Interviewer: What chemical problem does this site on Bacteroides caccae serine acetyltransferase pose?

Designer: An antibody must cover hydrophobic side chains and glycine-rich loops while accommodating the lysines among them. Nothing here has been made or tested; structures and binding effects alike are predictions.

Interviewer: The target is: MKLNIDIPLNVCGYGLRIRHLSGGGGILLNARKIGNYCSFNSGVLLGNKDDNSKKPILGERVSFGPSAKAFGDIVIEDDVFVAPGAIVTKSVSKSQIVGGIPAKLLKNK

The starting Fv is: VH: QVQLQESGPGLVKPSETLSLTCSVSGGSSSIYERTWIRQPPGKGLEWVGYIFYGEFTEYNPSLKSRITISVAPSKNHFSLELTSMTAADTAVYYCARGSDESPIRAAYWGQGTLVTVSS VL: DIVMTQSPVSLPVTPGEPASISCNSSQSLLYGDVNNLPDWYLQKPGQSPKLMIYLYGDRAFGVPDRFSGSGSGTDFTLKISRVEAEDVGVYYCMQSLHLPYTFGPGTRVDIK

Backbone model:
């Protein structure tokens, strides 16, 4: 099994945590900035939708569940949890749990 | 309208490699998950694997070392190679792709192509 | 692998009446506080499967509101509030929380 992991170190803060489980997926963290203490499961993608200059910005302690993805020129603020399989295409306010396609607020932390 | 169509041989000899191509009209974004699913005659569906963002693949562990899924640079077609075919691999093979509303779900399906493994 | 099971295997229906299909997972699909539901596909006779329900019971584009998905943990249900003749076919549940993605064996819905 080959693991496809692409993490641009010049955009990541301290305490980055990558969670790989048996049968996991690749991880692509093509973001403009990733804050400290962020956590990513297998199958997570951060990236542009159409334009390479339109990449997500993540705050501190943001966590992505398995297969969750975020695209485009959006800000995901501190302490957000992105539920498994969610597709985030709009900015997310701090301390929210979001899920779905497109992702919407599920609850406040 | 997004349309998907499988193409490739309908008959494959035992131990040979199956090569299928899915041609896609209508949209070519890298964010779509591109998936292969198969269905043995008279039986249920089995997820074969997907490719995402042009290079990130996940394969069914039951087939793991035998599968290669790839996508063309244009993203207008993607392929399945399955090596060492046996009678157990006889199935209708479907390609599927995500949509703008559901990039990681099988929103669009091809019509399916029957692949028979026979001497 | 998460094994998905379905019941009944075959479900004869009368148009206008409700119908219900069960799907069970061998492992909980809860992830923290998030209640993940299986996706549901319908394969009409001679056709490719079609996505009907996904994620949290969301209906795919063009799917009538007589279809609904529900459940929690390991026990899930697809309901059709008033069956129509066009609803015949095989319904598959599928979990897409953990790799590999896995389908249930299918429930055949036919008119009596």
């Amino acid at each position: 099994m080959k693991l496809n992991i692409d993490i641009p170190l010049n955009v990541c803060g301290y305490g980055l945590r990558i969670r790989h489980l048996s049968g996991g997926g690749g991880i692509l963290l093509n973001a403009r900035k990733i804050g400290n203490y962020c956590s990513f499961n297998s199958g997570v993608l951060l990236g542009n939708k159409d334009d390479n200059s339109k990449k997500p910005i993540l705050g501190e302690r943001v966590s992505f569940g398995p297969s969750a993805k975020a695209f485009g020129d959006i800000v995901i603020e501190d302490d957000v949890f992105v539920a498994p399989g969610a597709i985030v295409t709009k900015s997310v306010s701090k301390s929210q749990i979001v899920g779905g396609i497109p992702a919407k607020l599920l609850k406040n932390k | 309208q997004v349309q998907l169509q499988e193409s490739g041989p309908g008959l494959v000899k035992p131990s040979e490699t199956l090569s299928l191509t899915c041609s896609v009209s209508g949209g070519s974004s890298s964010i779509y998950e591109r998936t292969w699913i198969r269905q043995p005659p008279g039986k249920g569906l089995e997820w074969v694997g997907y490719i995402f963002y042009g290079e990130f693949t996940e394969y069914n562990p039951s087939l793991k070392s035998r599968i290669t899924i790839s996508v063309a640079p244009s993203k207008n077609h993607f392929s399945l190679e399955l090596t060492s075919m046996t009678a157990a691999d006889t199935a209708v093979y479907y390609c599927a792709r995500g949509s703008d509303e559901s990039p990681i779900r099988a929103a669009y399906w091809g019509q399916g192509t029957l692949v028979t493994v026979s001497s | 692998d998460i094994v998905m099971t379905q019941s009944p295997v075959s479900l004869p229906v009368t148009p206008g009446e409700p119908a219900s299909i069960s799907c069970n997972s061998s492992q909980s699909l809860l992830y923290g506080d998030v209640n993940n539901l299986p996706d549901w596909y319908l394969q009409k006779p001679g056709q490719s499967p079609k996505l009907m329900i996904y994620l949290y019971g969301d209906r795919a584009f063009g799917v009538p509101d007589r279809f609904s998905g529900s459940g929690s943990g390991t026990d899930f249900t697809l309901k059709i509030s008033r069956v129509e003749a066009e609803d015949v076919g095989v319904y598959y549940c599928m979990q897409s929380l953990h790799l590999p993605y896995t389908f249930g064996p299918g429930t055949r819905v036919d008119i009596k």

Numbering is sequential along each chain. H: and L: mark the binder's heavy and light chains; unprefixed residues are the target's.

H:I104, in CDR-H3, rests against K69, G85, I87 and I101. Can I order H:I104L without losing binding?

Designer: No, predicted binding drops, and the variant has no reliable pose. With this loop otherwise unchanged, isoleucine's branching may fit better.

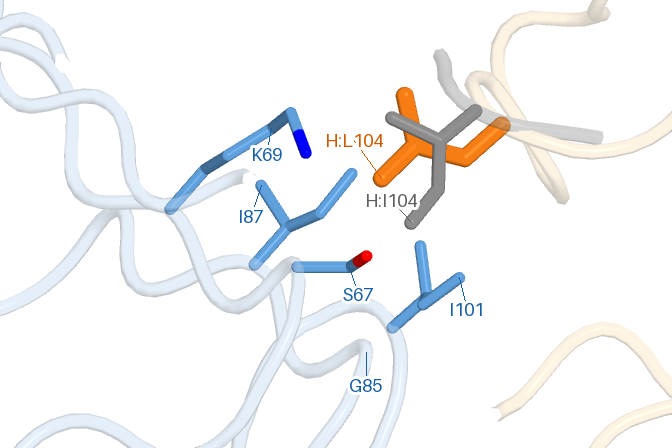
H:I104L near K69, G85, I87 and I101, with the old side chain gray, the new orange and the target blue. The close-ups each come from a single predicted structure, whose polar contacts are dashed; the text follows the consensus of the predictions, so the two can differ.

Interviewer: Take H:I31L, H:E58N, L:Y31W and L:L55I. The old residues touch, respectively, K49 and F71; G25 and G26; N41 and the G65, P66, F81, P84 patch; and G100 and I101. Improvement or liability?

Designer: A predicted improvement, and our new baseline. The partners stay, though hydrogen bonds to G25 and N41 go. Tryptophan's broader ring may suit that proline-rich patch, but no mutation is isolated.

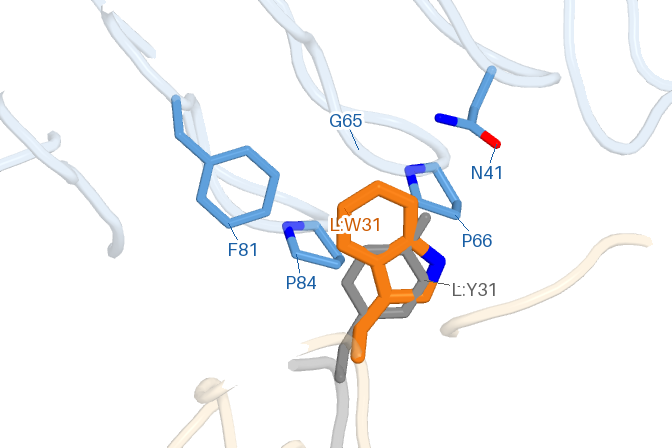
L:Y31W beside N41, G65, P66, F81 and P84.

Interviewer: H:D100, in CDR-H3, has no lasting target contact. What does H:D100E do?

Designer: It enhances predicted binding and joins the baseline. Glutamate makes no lasting contact either. H:Y53 gains packing against N48 and H:I104 loses K69, which leaves the benefit unexplained.

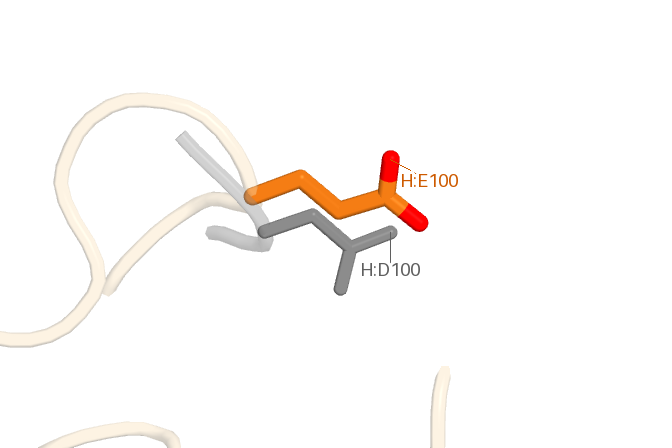
H:D100E, with no target residue near enough to draw.

Interviewer: H:P103 touches I101, and H:I104 touches G85, I87 and I101. After H:P103L with H:I104L, does binding go down?

Designer: No, it rises greatly in the prediction, and both enter the baseline. H:L103 reaches F71 and I87, H:L104 and H:S102 meet I101, and L:L97 gains a backbone hydrogen bond to S67. Removing proline may let the loop resettle over hydrophobic surface. Since H:I104L hurt alone earlier, context appears to matter.

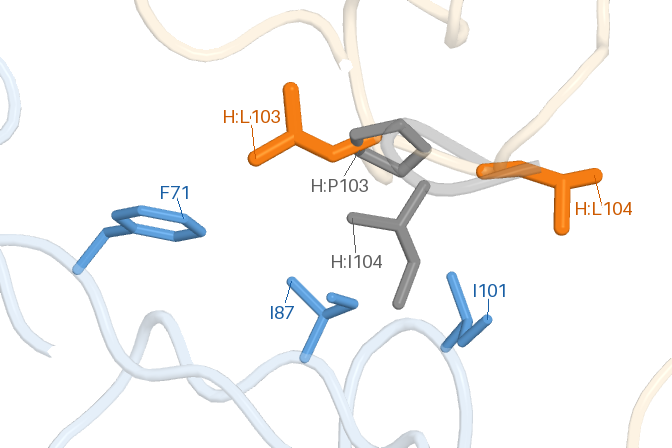
H:P103L and H:I104L near F71, I87 and I101, with the old binder laid onto the new pose.

Interviewer: H:Y53, in CDR-H2, contacts L45 and F71 and hydrogen-bonds to N48's backbone; L:G32 has no steady partner. Can I safely order H:Y53T with L:G32D?

Designer: Yes, binding should hold steady, so the baseline stays. Threonine only grazes L45 and F71, L:D32 meets F81, and L:D33 loses its salt bridge to K107. Gains and losses may cancel.

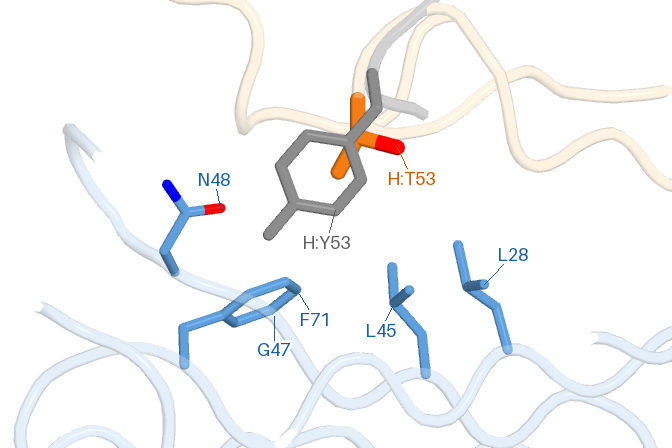
H:Y53T near L45, N48 and F71.

Interviewer: H:L104 touches I101, L:W31 the proline-rich patch, L:L97 S67 and P84, and L:L99 G25. Do H:L104W, L:W31Y, L:L97D and L:L99T help or harm?

Designer: They are a large predicted liability, with no dependable pose. Crowding at H:104 or charge against P84 could be responsible, but the effects cannot be separated.

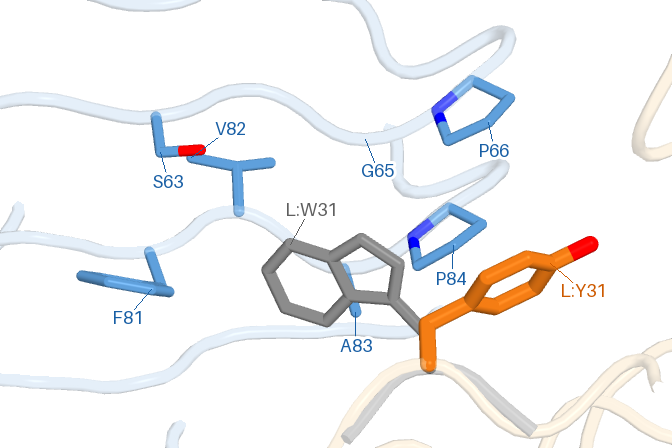
L:W31Y near P66, F81 and P84, with the variant laid onto the baseline's pose.

Interviewer: Explain H:Y53T with H:A106L. The tyrosine contacts L45, N48 and F71; the CDR-H3 alanine has no steady contact.

Designer: The pair impairs predicted binding. Threonine just brushes L45, leucine finds no partner, and H:S102 loses I101. Added bulk may disturb CDR-H3, though that is untested alone.

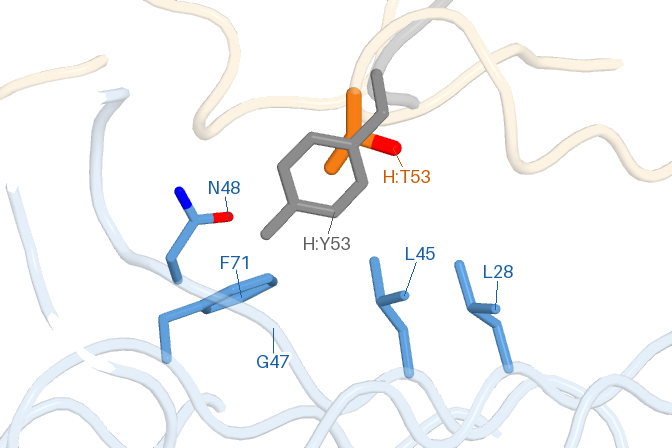
H:Y53T beside L28, L45, N48 and F71.

Interviewer: Neither H:A107 nor L:N35 steadily touches the target. Does binding fall after H:A107D and L:N35K?

Designer: No, it is predicted to stay level, and we keep the baseline. Neither new charge finds a target partner. H:F52 and H:L103 lose F71 and H:S102 loses I101, perhaps offset by L:N36 hydrogen-bonding to P84's backbone.

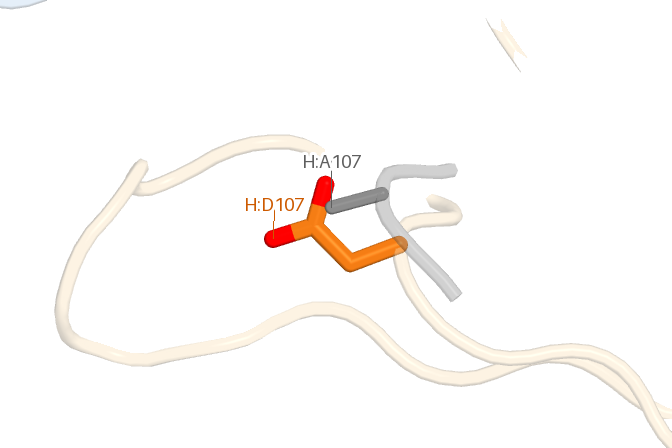
H:A107D, with no target residue within drawing range.

Interviewer: Can I order H:Y53P, giving up tyrosine's contacts with L45, N48 and F71?

Designer: Yes, binding should hold, though the baseline stands. Proline makes no steady contact, so the tyrosine seems dispensable, perhaps because H:F52 also covers L45 and F71.

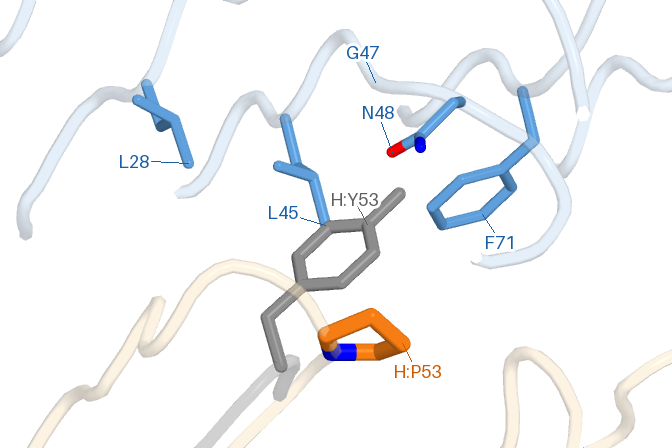
H:Y53P near L45, N48 and F71.

Interviewer: Are H:A106P, L:W31Y, L:N35D and L:L99A an improvement or a liability? L:W31 covers the proline-rich patch, L:L99 touches G25, and the others lack steady contacts.

Designer: A severe liability in the prediction. Tyrosine hydrogen-bonds to N41 but loses G65, L:A99 leaves G25, and H:F56 and H:N58 lose G26. Weaker coverage of the glycine loop may contribute.

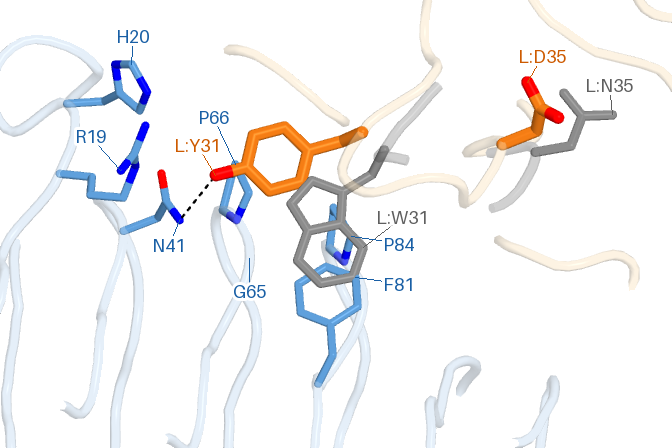
L:W31Y and L:N35D, with N41, P66, F81 and P84.

Interviewer: What do H:Y53T and H:E55G do? The tyrosine meets L45, N48 and F71, while its CDR-H2 neighbor has no steady partner.

Designer: They leave predicted binding about unchanged and are not kept. Neither new residue holds a contact, again suggesting the tyrosine is optional.

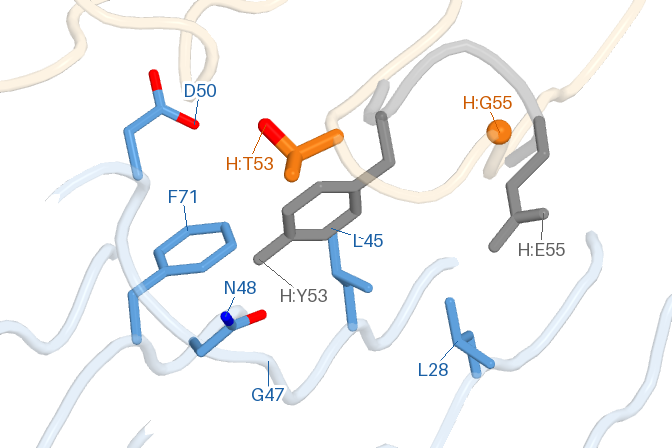
H:Y53T and H:E55G near L45, N48, D50 and F71.

Interviewer: L:A60, in CDR-L2, makes no lasting contact. Does L:A60F lower binding?

Designer: Yes, predicted binding goes down. Phenylalanine finds no partner, and H:L31 loses K49. The contacts offer no clear cause.

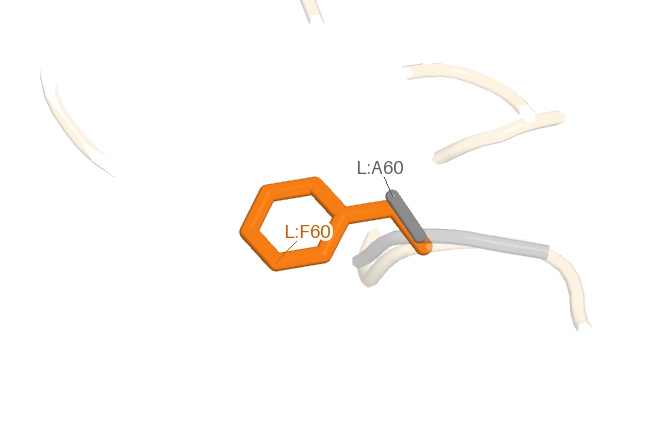
L:A60F, with no target residue close enough to show.

Interviewer: Can I safely order H:E55G alone, given that glutamate has no steady partner?

Designer: No, binding likely drops sharply. Glycine makes a backbone hydrogen bond to N4 and H:L104 gains K69 and I87, but H:L103 loses F71, H:S102 loses I101 and L:L97 loses S67. Glycine may shift the pose when H:Y53 is present, since it was tolerated alongside H:Y53T.

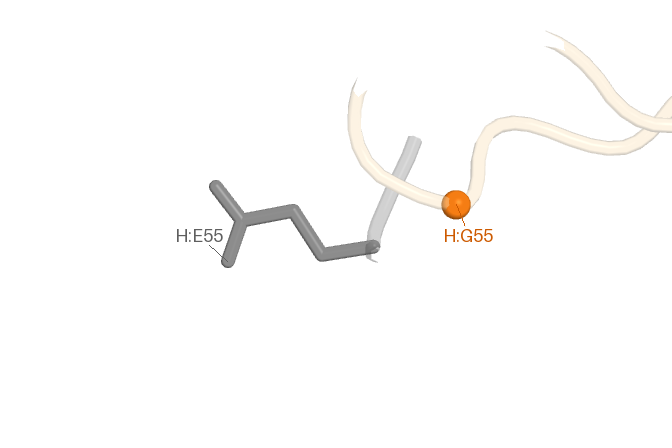
H:E55G, with no target residue near enough to draw.

Interviewer: H:Y50 grazes G43 and K69, H:Y59 has no steady contact, and H:L104 and framework residue L:Y54 touch I101. Do H:Y50N, H:Y59H, H:L104N and L:Y54F help or hurt?

Designer: They hurt predicted binding greatly. H:N104 moves to I87, L:F54 and H:S102 leave I101, and H:F52 and H:L103 lose F71. Polar asparagine may suit this hydrophobic surface poorly, though it shares the blame.

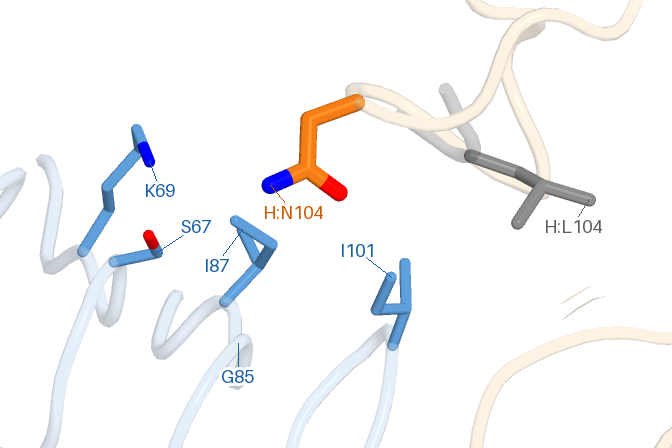
H:L104N near K69, I87 and I101, with the old binder laid onto the new pose.

Interviewer: Explain H:Y50H, H:E55G, H:S102T and L:S96W. H:Y50 brushes G43 and K69, H:E55 is unpartnered, H:S102 touches I101 and P102, and L:S96 grazes S67.

Designer: They strongly impair predicted binding. L:W96 gains P84 and G85, but H:T102 scarcely reaches I101, and H:F52 and H:L103 lose F71. H:E55G, harmful alone, could account for much of this.

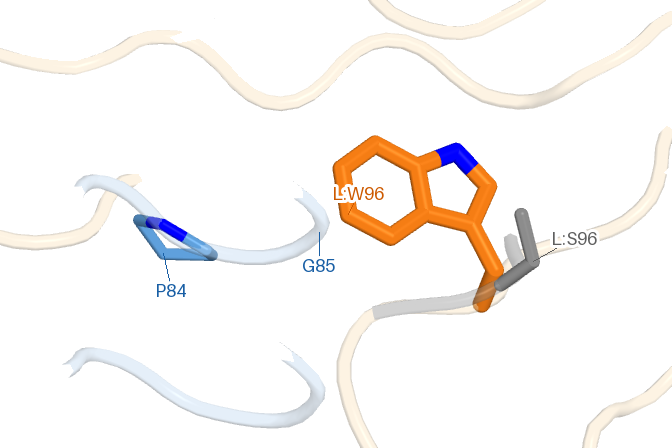
L:S96W beside P84 and G85.

Interviewer: H:F56 covers G26, I27, L28 and L45, H:Y59 is unpartnered, H:L104 touches I101, and L:Y101 hydrogen-bonds to S67. Does binding fall after H:F56E, H:Y59R, H:L104V and L:Y101F?

Designer: Yes, steeply, in the prediction. H:E56 keeps only L28 and L45, H:V104 shifts to I87, and L:F101 lacks the hydroxyl for S67. Charge against leucines and the lost hydrogen bond are plausible costs.

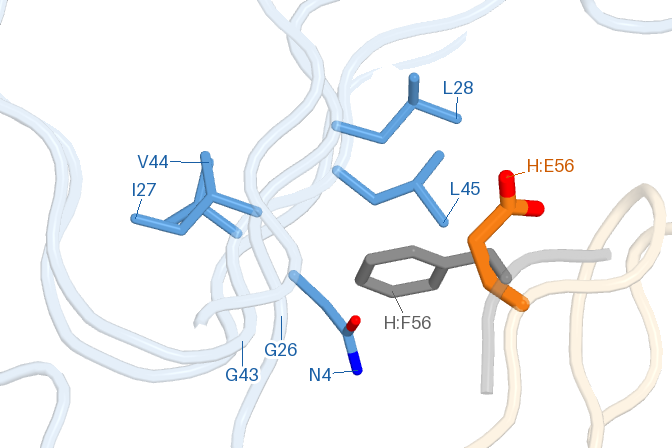
H:F56E near G26, I27, L28 and L45.

Interviewer: Which design is best overall?

Designer: The baseline carrying H:I31L, H:E58N, H:D100E, H:P103L, H:I104L, L:Y31W and L:L55I. Its modelled interface is confident, and it is predicted to bind far better than the start: VH: QVQLQESGPGLVKPSETLSLTCSVSGGSSSLYERTWIRQPPGKGLEWVGYIFYGEFTNYNPSLKSRITISVAPSKNHFSLELTSMTAADTAVYYCARGSEESLLRAAYWGQGTLVTVSS VL: DIVMTQSPVSLPVTPGEPASISCNSSQSLLWGDVNNLPDWYLQKPGQSPKLMIYIYGDRAFGVPDRFSGSGSGTDFTLKISRVEAEDVGVYYCMQSLHLPYTFGPGTRVDIK

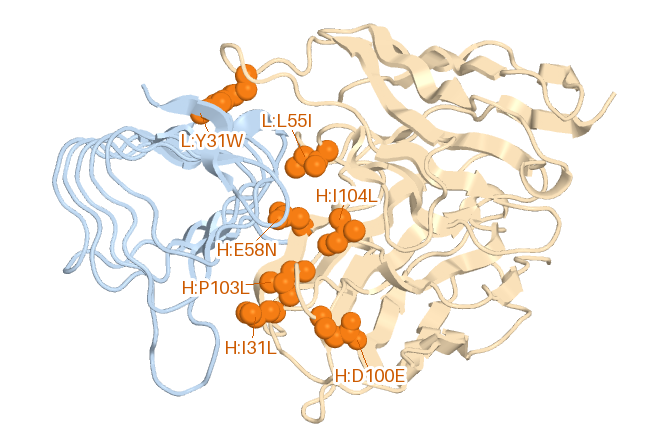
The whole final complex, target pale blue and binder pale orange, with changed side chains as orange spheres.

Interviewer: What does this target want from a binder?

Designer: The predictions favor broad hydrophobic coverage: paired leucines at H:103 and H:104 over F71, I87 and I101, aromatics at H:52 and H:56 around L45, and tryptophan at L:31 over P66, F81 and P84. The best model adds polar contacts from H:N58 to G26, L:Y101 to S67 and L:D33 to K107, though none is tested alone. H:53 tolerates smaller residues.

They disfavor H:I104L without H:P103L, glycine at H:55 while H:Y53 remains, and phenylalanine at L:60. Less certainly, since these came in groups, avoid charge at H:56 or L:97, and polar or oversized residues at H:104.